Interviewer: What surface does the binder cover on this target, a glycoside hydrolase family 97 C-terminal domain-containing protein from Phocaeicola?

The target sequence is: MLKYLAEVPTSWDQTIPLAACVGEYAVLAKQKGNTWYIGGLNAWGERTIQVDCSFLPQDKKYTIEIFQDKKRSNKNANLYEHKIMDMDNKNIIEMFMASGGGFVMVIREK

The starting binder, a 68-residue minibinder, is: MREEVIKQVRKAAKELGLEKEAEELLKFLERQGMLEPFLFRFSSYNEEEKKEHLYMNILSFMAVFRNN

Structure prediction before any mutation:
């Protein structure tokens, strides 16, 4: 967990605004080399958003590492789901955010 | 109390070694009008959950929302 912060760049090649509603939520992406970070922050009220990955170069393969809020279904052992998947620029990823929560995605070119 | 929850955020930040980053996050959330939802959710968590919640918000902030 702590190693993810150590890997975050201090400068980025590009910033890609993905979605925003002032005072409600924001989703932003930043690129450094062959790595993209996507972050989401949510204010009041739970919501689900669609993250369109078409900003990624086509004809390439990626892995995506996802940390997102769990919906409350039972006693919490962990606050976040953690998933790793293969993907490409055609994917649209559904992201749940709890009230006061958010998500992080790390996309790396294979 | 808001101030009491902020003290708890600072305590969790100290345990994570991320005190400076947490202060930057809190200021950012306040400017965006998102501080109260964050604090409300934080206060509902146990001690380990508080640290996990804070760490994930710092990670998102540092990765994409912090200005450089």

Designer: It covers a largely hydrophobic face of strands, including the target's A26, L28, G39 to L41 and V104, bordered by a short N-terminal helix and loops carrying W44 and L79. The binder's fourth helix lies across the strands, with its third beside W44. Every structure and binding outcome here is computed, not measured.

Interviewer: True or false: with P37A, predicted binding falls below that of the starting design.

Designer: False; it is predicted to bind about as well. In the binder's third helix, alanine rests against the target's A43 and W44 as proline does, so the ring seems dispensable. The starting design stays.

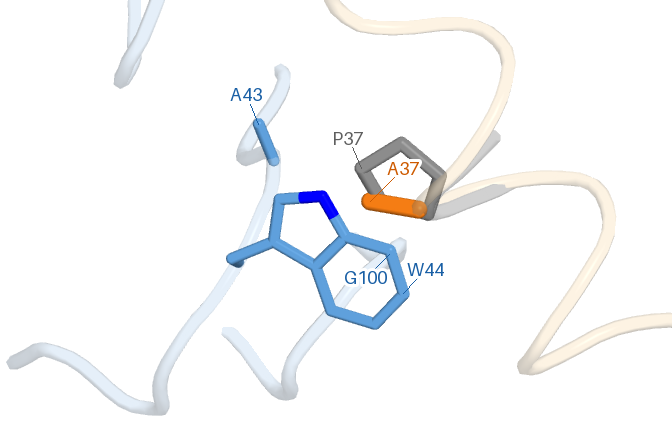
P37A near the target's A43, W44 and G100, with the old side chain gray, the new one orange and target residues blue. The close-ups each come from a single predicted structure, whose polar contacts are dashed; a bond that most other predictions lack is treated as absent in the text.

Interviewer: Would F40Y be expected to mature affinity?

Designer: No, predicted affinity stays flat. Either ring, on the third helix, leans against the target's W44, and the added hydroxyl finds no partner there. F40 stays.

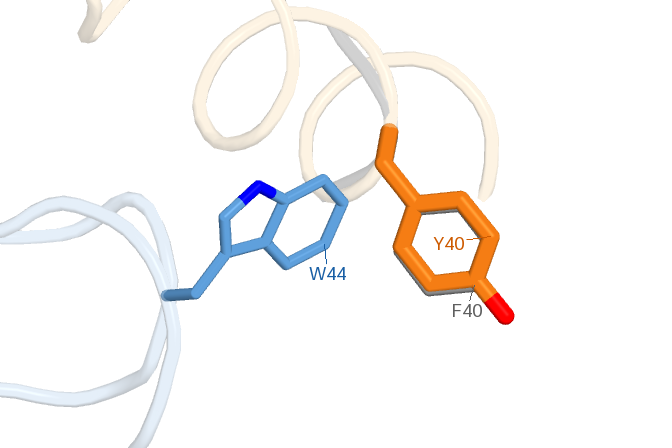
F40Y beside the target's W44.

Interviewer: Does F65I weaken the modelled interaction?

Designer: Yes, it is predicted to weaken it. At the end of the fourth helix, F65 covers the target's A26, L28 and G39 to L41, while isoleucine only grazes K30. Glycines leave the backbone exposed, which probably suits a broad, flat ring. F65 stays.

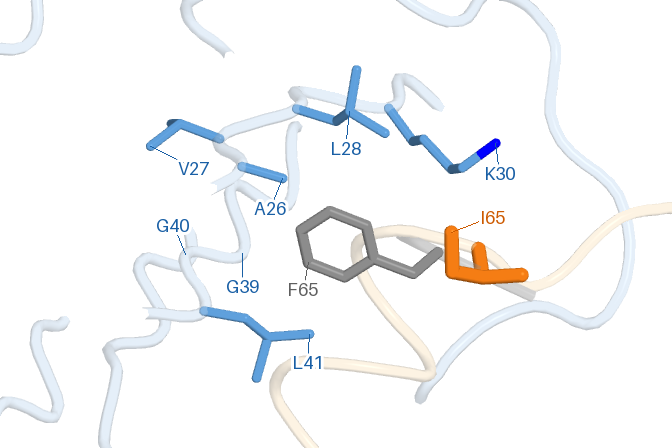
F65I with the target's A26, L28, K30 and G39 to L41.

Interviewer: Is weaker binding predicted with S60I?

Designer: No; better binding is predicted. Serine, on the fourth helix, hardly reaches the strands, whereas isoleucine nestles against the target's L41, G102, F103 and V104, apparently filling a hydrophobic gap. The binder's R41 also gains a salt bridge to the target's D69. This becomes the best design so far.

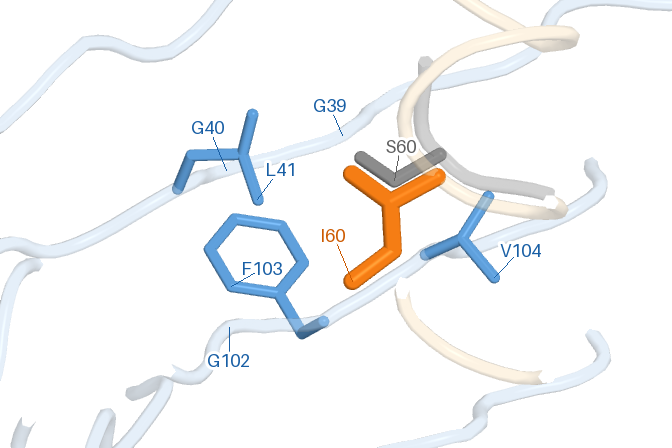
S60I among the target's G39 to L41 and G102 to V104.

Interviewer: With I60 in place, is P37A deleterious?

Designer: No, it is predicted to be neutral again. Alanine keeps proline's contacts with the target's A43 and W44, and is not carried forward.

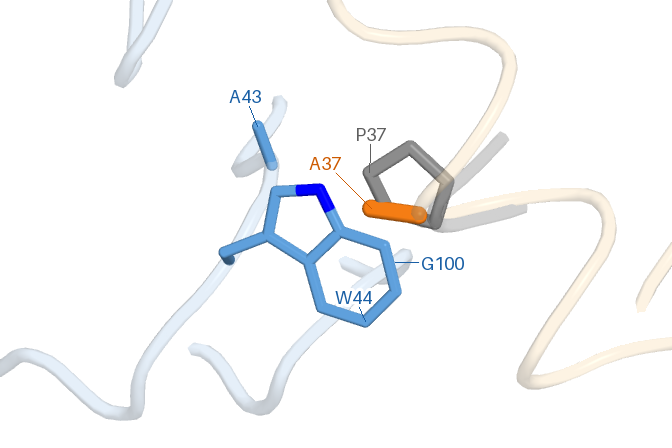
P37A beside the target's A43, W44 and G100.

Interviewer: True or false: with E36I and I60Q, predicted binding falls below the best design so far.

Designer: True, it is predicted to bind less well. On the third helix, I36 settles against the target's W44, which glutamate only brushes. Q60 hydrogen-bonds to the backbone of the target's G40 and F103 but keeps only L41 of isoleucine's packing partners. A polar group may suit that spot poorly, though neither swap is isolated. Both are dropped.

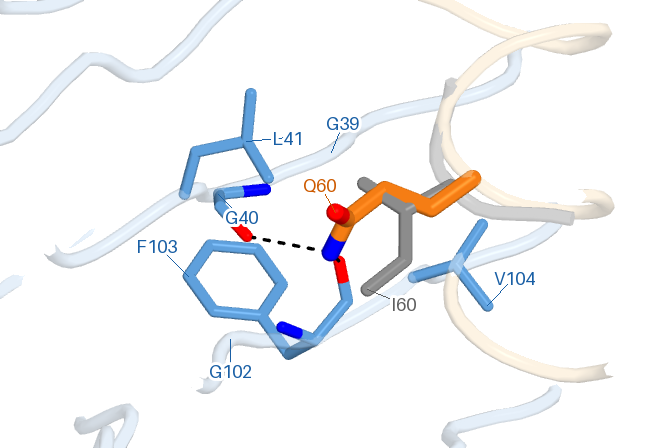
I60Q among the target's G39 to L41 and G102 to V104.

Interviewer: Would P37M with I60L be expected to mature affinity?

Designer: No, predicted affinity erodes sharply. M37 extends beyond the target's A43 and W44 to S99 and G100, while L60 trades G102 and F103 for G39 and G40. Crowding at 37 or a poorer fit at 60 could be responsible, and neither swap is kept.

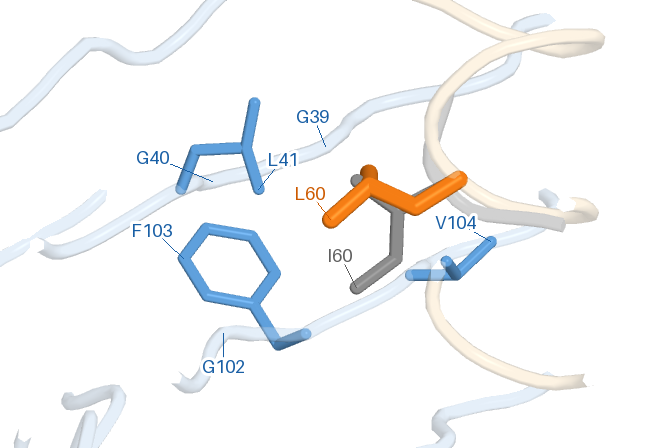
I60L among the target's G39 to L41 and G102 to V104.

Interviewer: Do Y55H and M62W, both on the fourth helix, weaken the modelled interaction?

Designer: No, the modelled interaction is essentially unaffected. Histidine still touches the target's M1 and L2, but loses L5 and tyrosine's backbone hydrogen bonds. Tryptophan keeps methionine's contact with L5 and adds V8. The effects may cancel or both be small, and the pair is set aside.

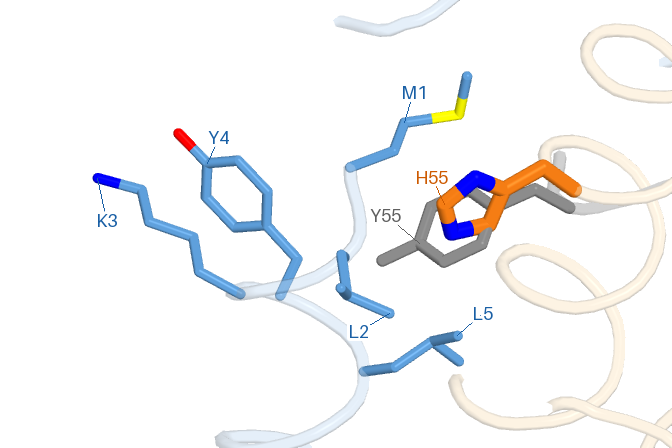
Y55H beside the target's M1 to L5.

Interviewer: Is weaker binding expected with N46T and N57M?

Designer: No; better binding is expected. Loop position 46 has no lasting target contact with either residue. On the fourth helix, asparagine at 57 only skims the surface, while methionine lies against the target's L41 and G101. That hydrophobic contact is the likelier cause, though it is not isolated. Both swaps join I60 in the best design so far.

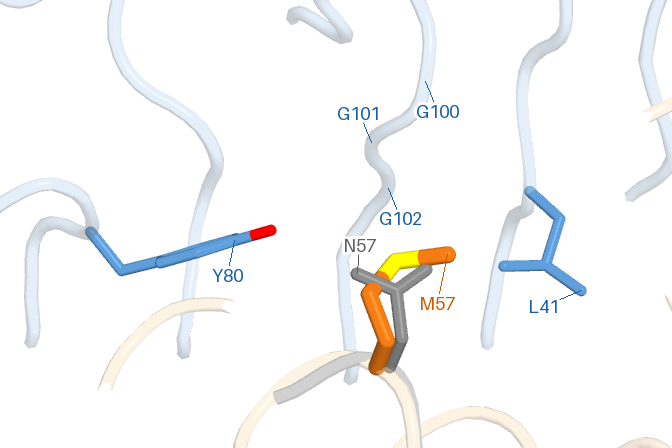
N57M near the target's L41, Y80 and G100 to G102.

Interviewer: Is L16E with F65R deleterious?

Designer: Yes, it is predicted to be. Position 16, on the first helix, loses only a faint touch on the target's M1 and L2. R65 makes a backbone hydrogen bond to the target's K30 but abandons phenylalanine's patch, probably the larger cost. Neither is kept.

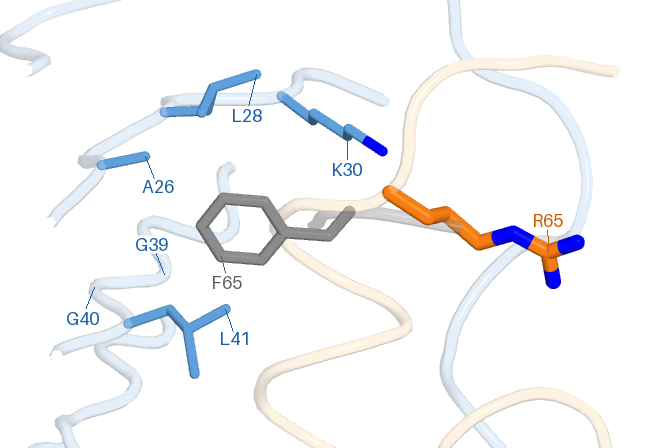
F65R with the target's A26, L28, K30 and G39 to L41.

Interviewer: True or false: M34Q with P37E lowers predicted binding.

Designer: True, and by a lot. On the third helix, Q34 gives up methionine's contacts with the target's Y25 and L41 for A43. E37 reaches G100 and brings a charge against A43 and W44. Lost hydrophobic cover, an awkward charge or both could explain it. The pair is dropped.

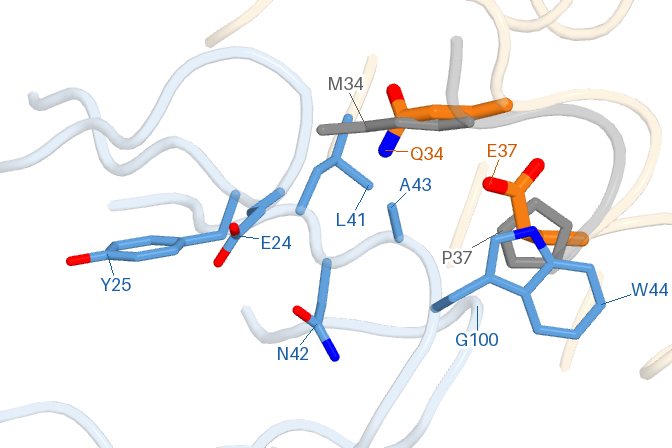
M34Q and P37E near the target's Y25, L41, A43, W44 and G100.

Interviewer: Would F28Y with A63N be expected to mature affinity?

Designer: No, predicted affinity stays flat. Y28, on the second helix, meets the target's L41 just as phenylalanine does. N63, on the fourth, keeps alanine's contact with the target's Y37 but loses V8. The pair is tolerated but not adopted.

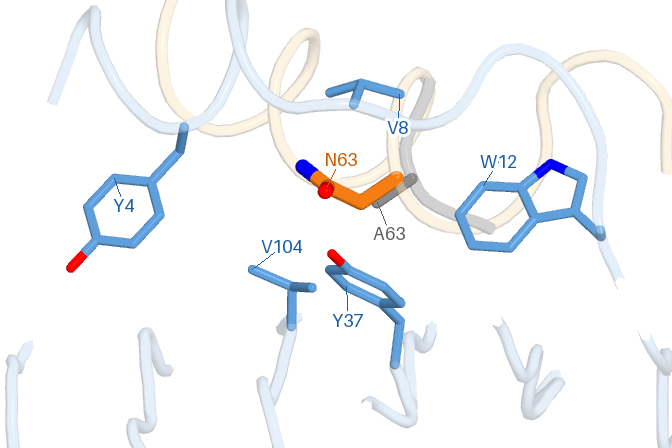
A63N near the target's V8, W12 and Y37.

Interviewer: Do E52R and F65Y weaken the modelled interaction?

Designer: Yes, they are predicted to weaken it. On the fourth helix, E52 contacts the target's N78 and L79 and hydrogen-bonds to the backbone of L79 and Y80; arginine shifts to A77. Y65 keeps phenylalanine's contacts and adds hydrogen bonds to the backbone of A26, G39 and L41. The lost loop contacts or the cost of burying a hydroxyl could be to blame. Both are dropped.

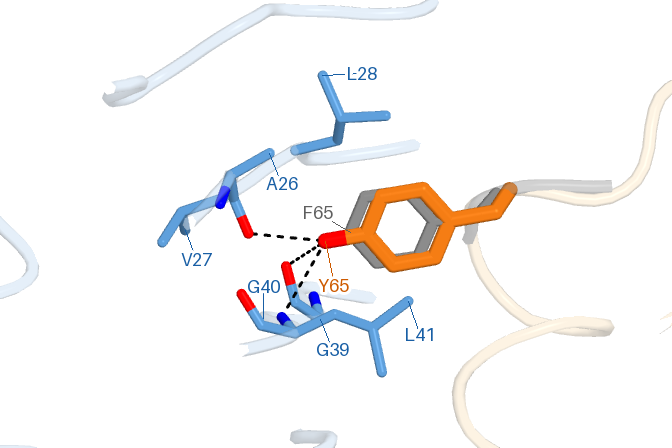
F65Y with the target's A26 to L28 and G39 to L41.

Interviewer: Is weaker binding predicted with I58L?

Designer: No, comparable binding is predicted. Isoleucine, on the fourth helix, rests against the target's L5, and leucine only grazes it. Other binder residues also cover L5, perhaps making this contact expendable. I58 stays.

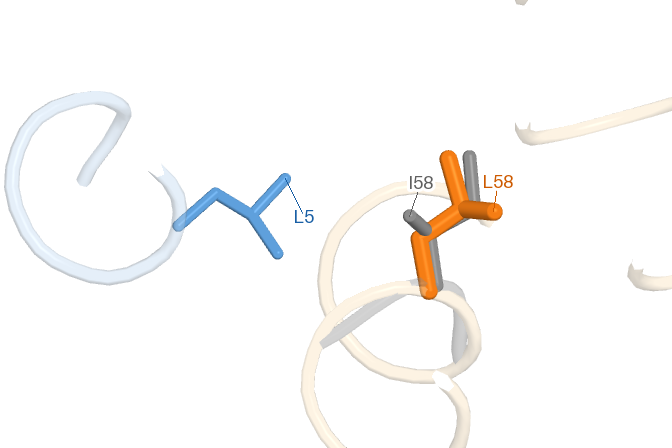
I58L beside the target's L5.

Interviewer: Is F65S deleterious?

Designer: Yes, it is predicted to hurt binding. Serine makes a backbone hydrogen bond to the target's K30 but leaves phenylalanine's patch, as isoleucine and arginine do. This lone swap strengthens the case for the ring, which stays.

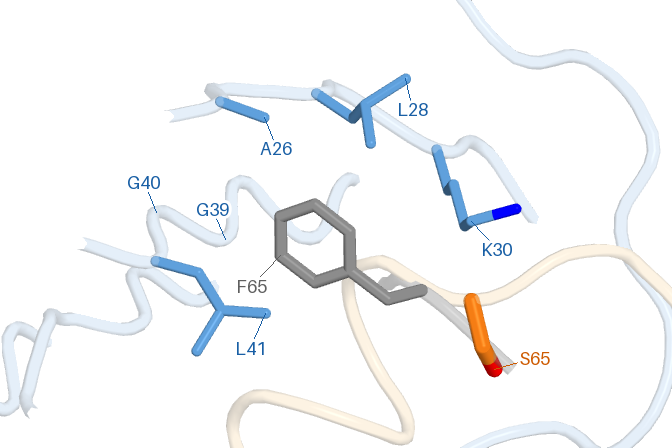
F65S with the target's A26, L28, K30 and G39 to L41.

Interviewer: True or false: Y55F with M56Q lowers predicted binding.

Designer: True. F55 keeps tyrosine's packing against the target's M1, L2 and L5 but loses its hydrogen bonds. Q56 still meets Y80, but trades methionine's packing against F67 for a hydrogen bond to its backbone. The earlier candidate with H55 also lacks tyrosine's bonds and holds level, so I tentatively suspect Q56. Neither is kept.

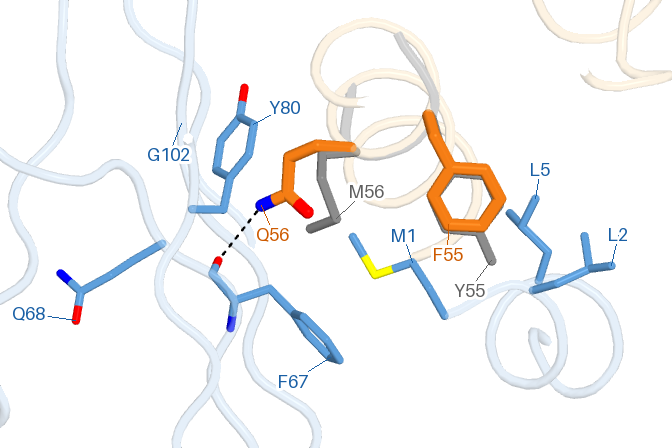
Y55F and M56Q near the target's M1, L2, L5, F67 and Y80.

Interviewer: Would L16M be expected to mature affinity?

Designer: No, predicted affinity stays flat. Leucine only brushes the target's M1 and L2, and methionine makes no lasting contact, so little is at stake. L16 stays.

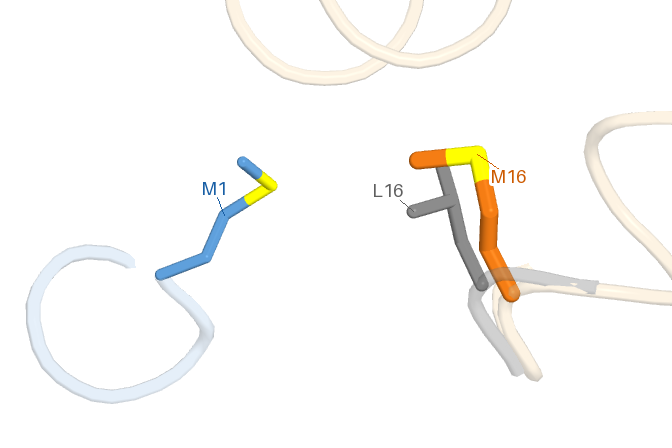
L16M near the target's M1.

Interviewer: Do R41Q and I60L weaken the modelled interaction?

Designer: Yes, they are predicted to weaken it. Q41, on the third helix, touches the target's S99 but loses arginine's salt bridge to D69 and hydrogen bond to the S99 backbone. L60 again shifts from G102 and F103 toward G39 and G40. Both candidates with L60 fare worse, but each carries another swap, so the blame is uncertain. Both swaps are dropped.

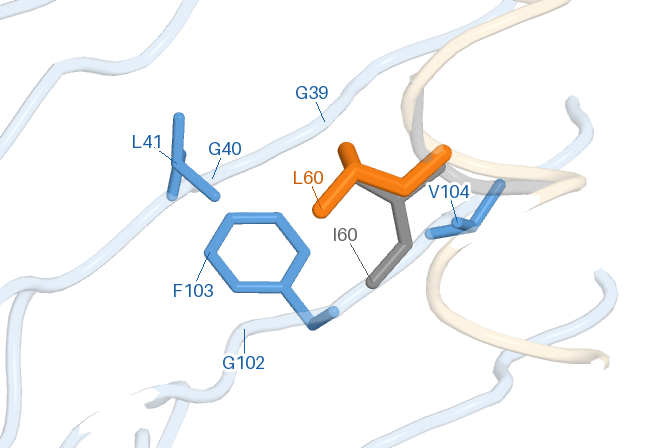
I60L among the target's G39 to L41 and G102 to V104.

Interviewer: Which design is best overall?

Designer: The one with S60I, N46T and N57M. It is predicted to bind far better than the start, with a confidently modelled interface.

Its sequence is: MREEVIKQVRKAAKELGLEKEAEELLKFLERQGMLEPFLFRFSSYTEEEKKEHLYMMILIFMAVFRNN

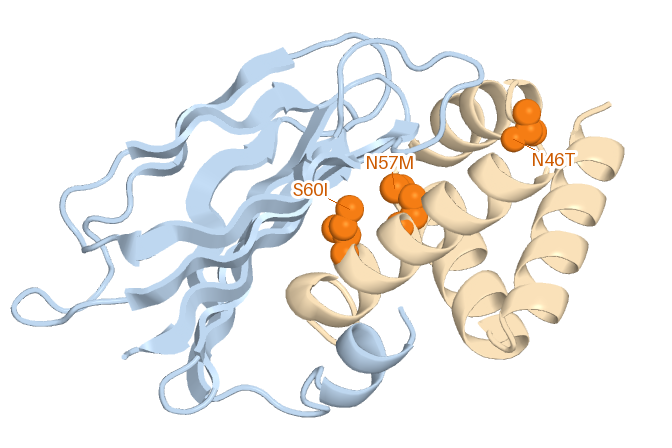
The final complex, with the target pale blue, the binder pale orange and side chains that differ from the start as orange spheres.

Interviewer: What does this target want from a binder?

Designer: The predictions favor hydrophobic cover over its strands. The clearest evidence is for phenylalanine at binder position 65, over the glycine-rich patch, and isoleucine at 60, against the target's L41 and G102 to V104. Methionine at 57 probably adds to that cover.

On evidence from paired swaps, they also favor keeping the binder's hydrophobic M34 and M56, a compact proline or alanine at 37, R41 facing the target's D69, and E52 beside the L79 loop. Binder positions 16, 40 and 58 tolerate conservative swaps.

They argue against removing the ring at 65 and, less firmly, against long or charged side chains at 37 and polar ones at 56 or 60. Candidates that trade hydrophobic packing for new hydrogen bonds are predicted to bind less well.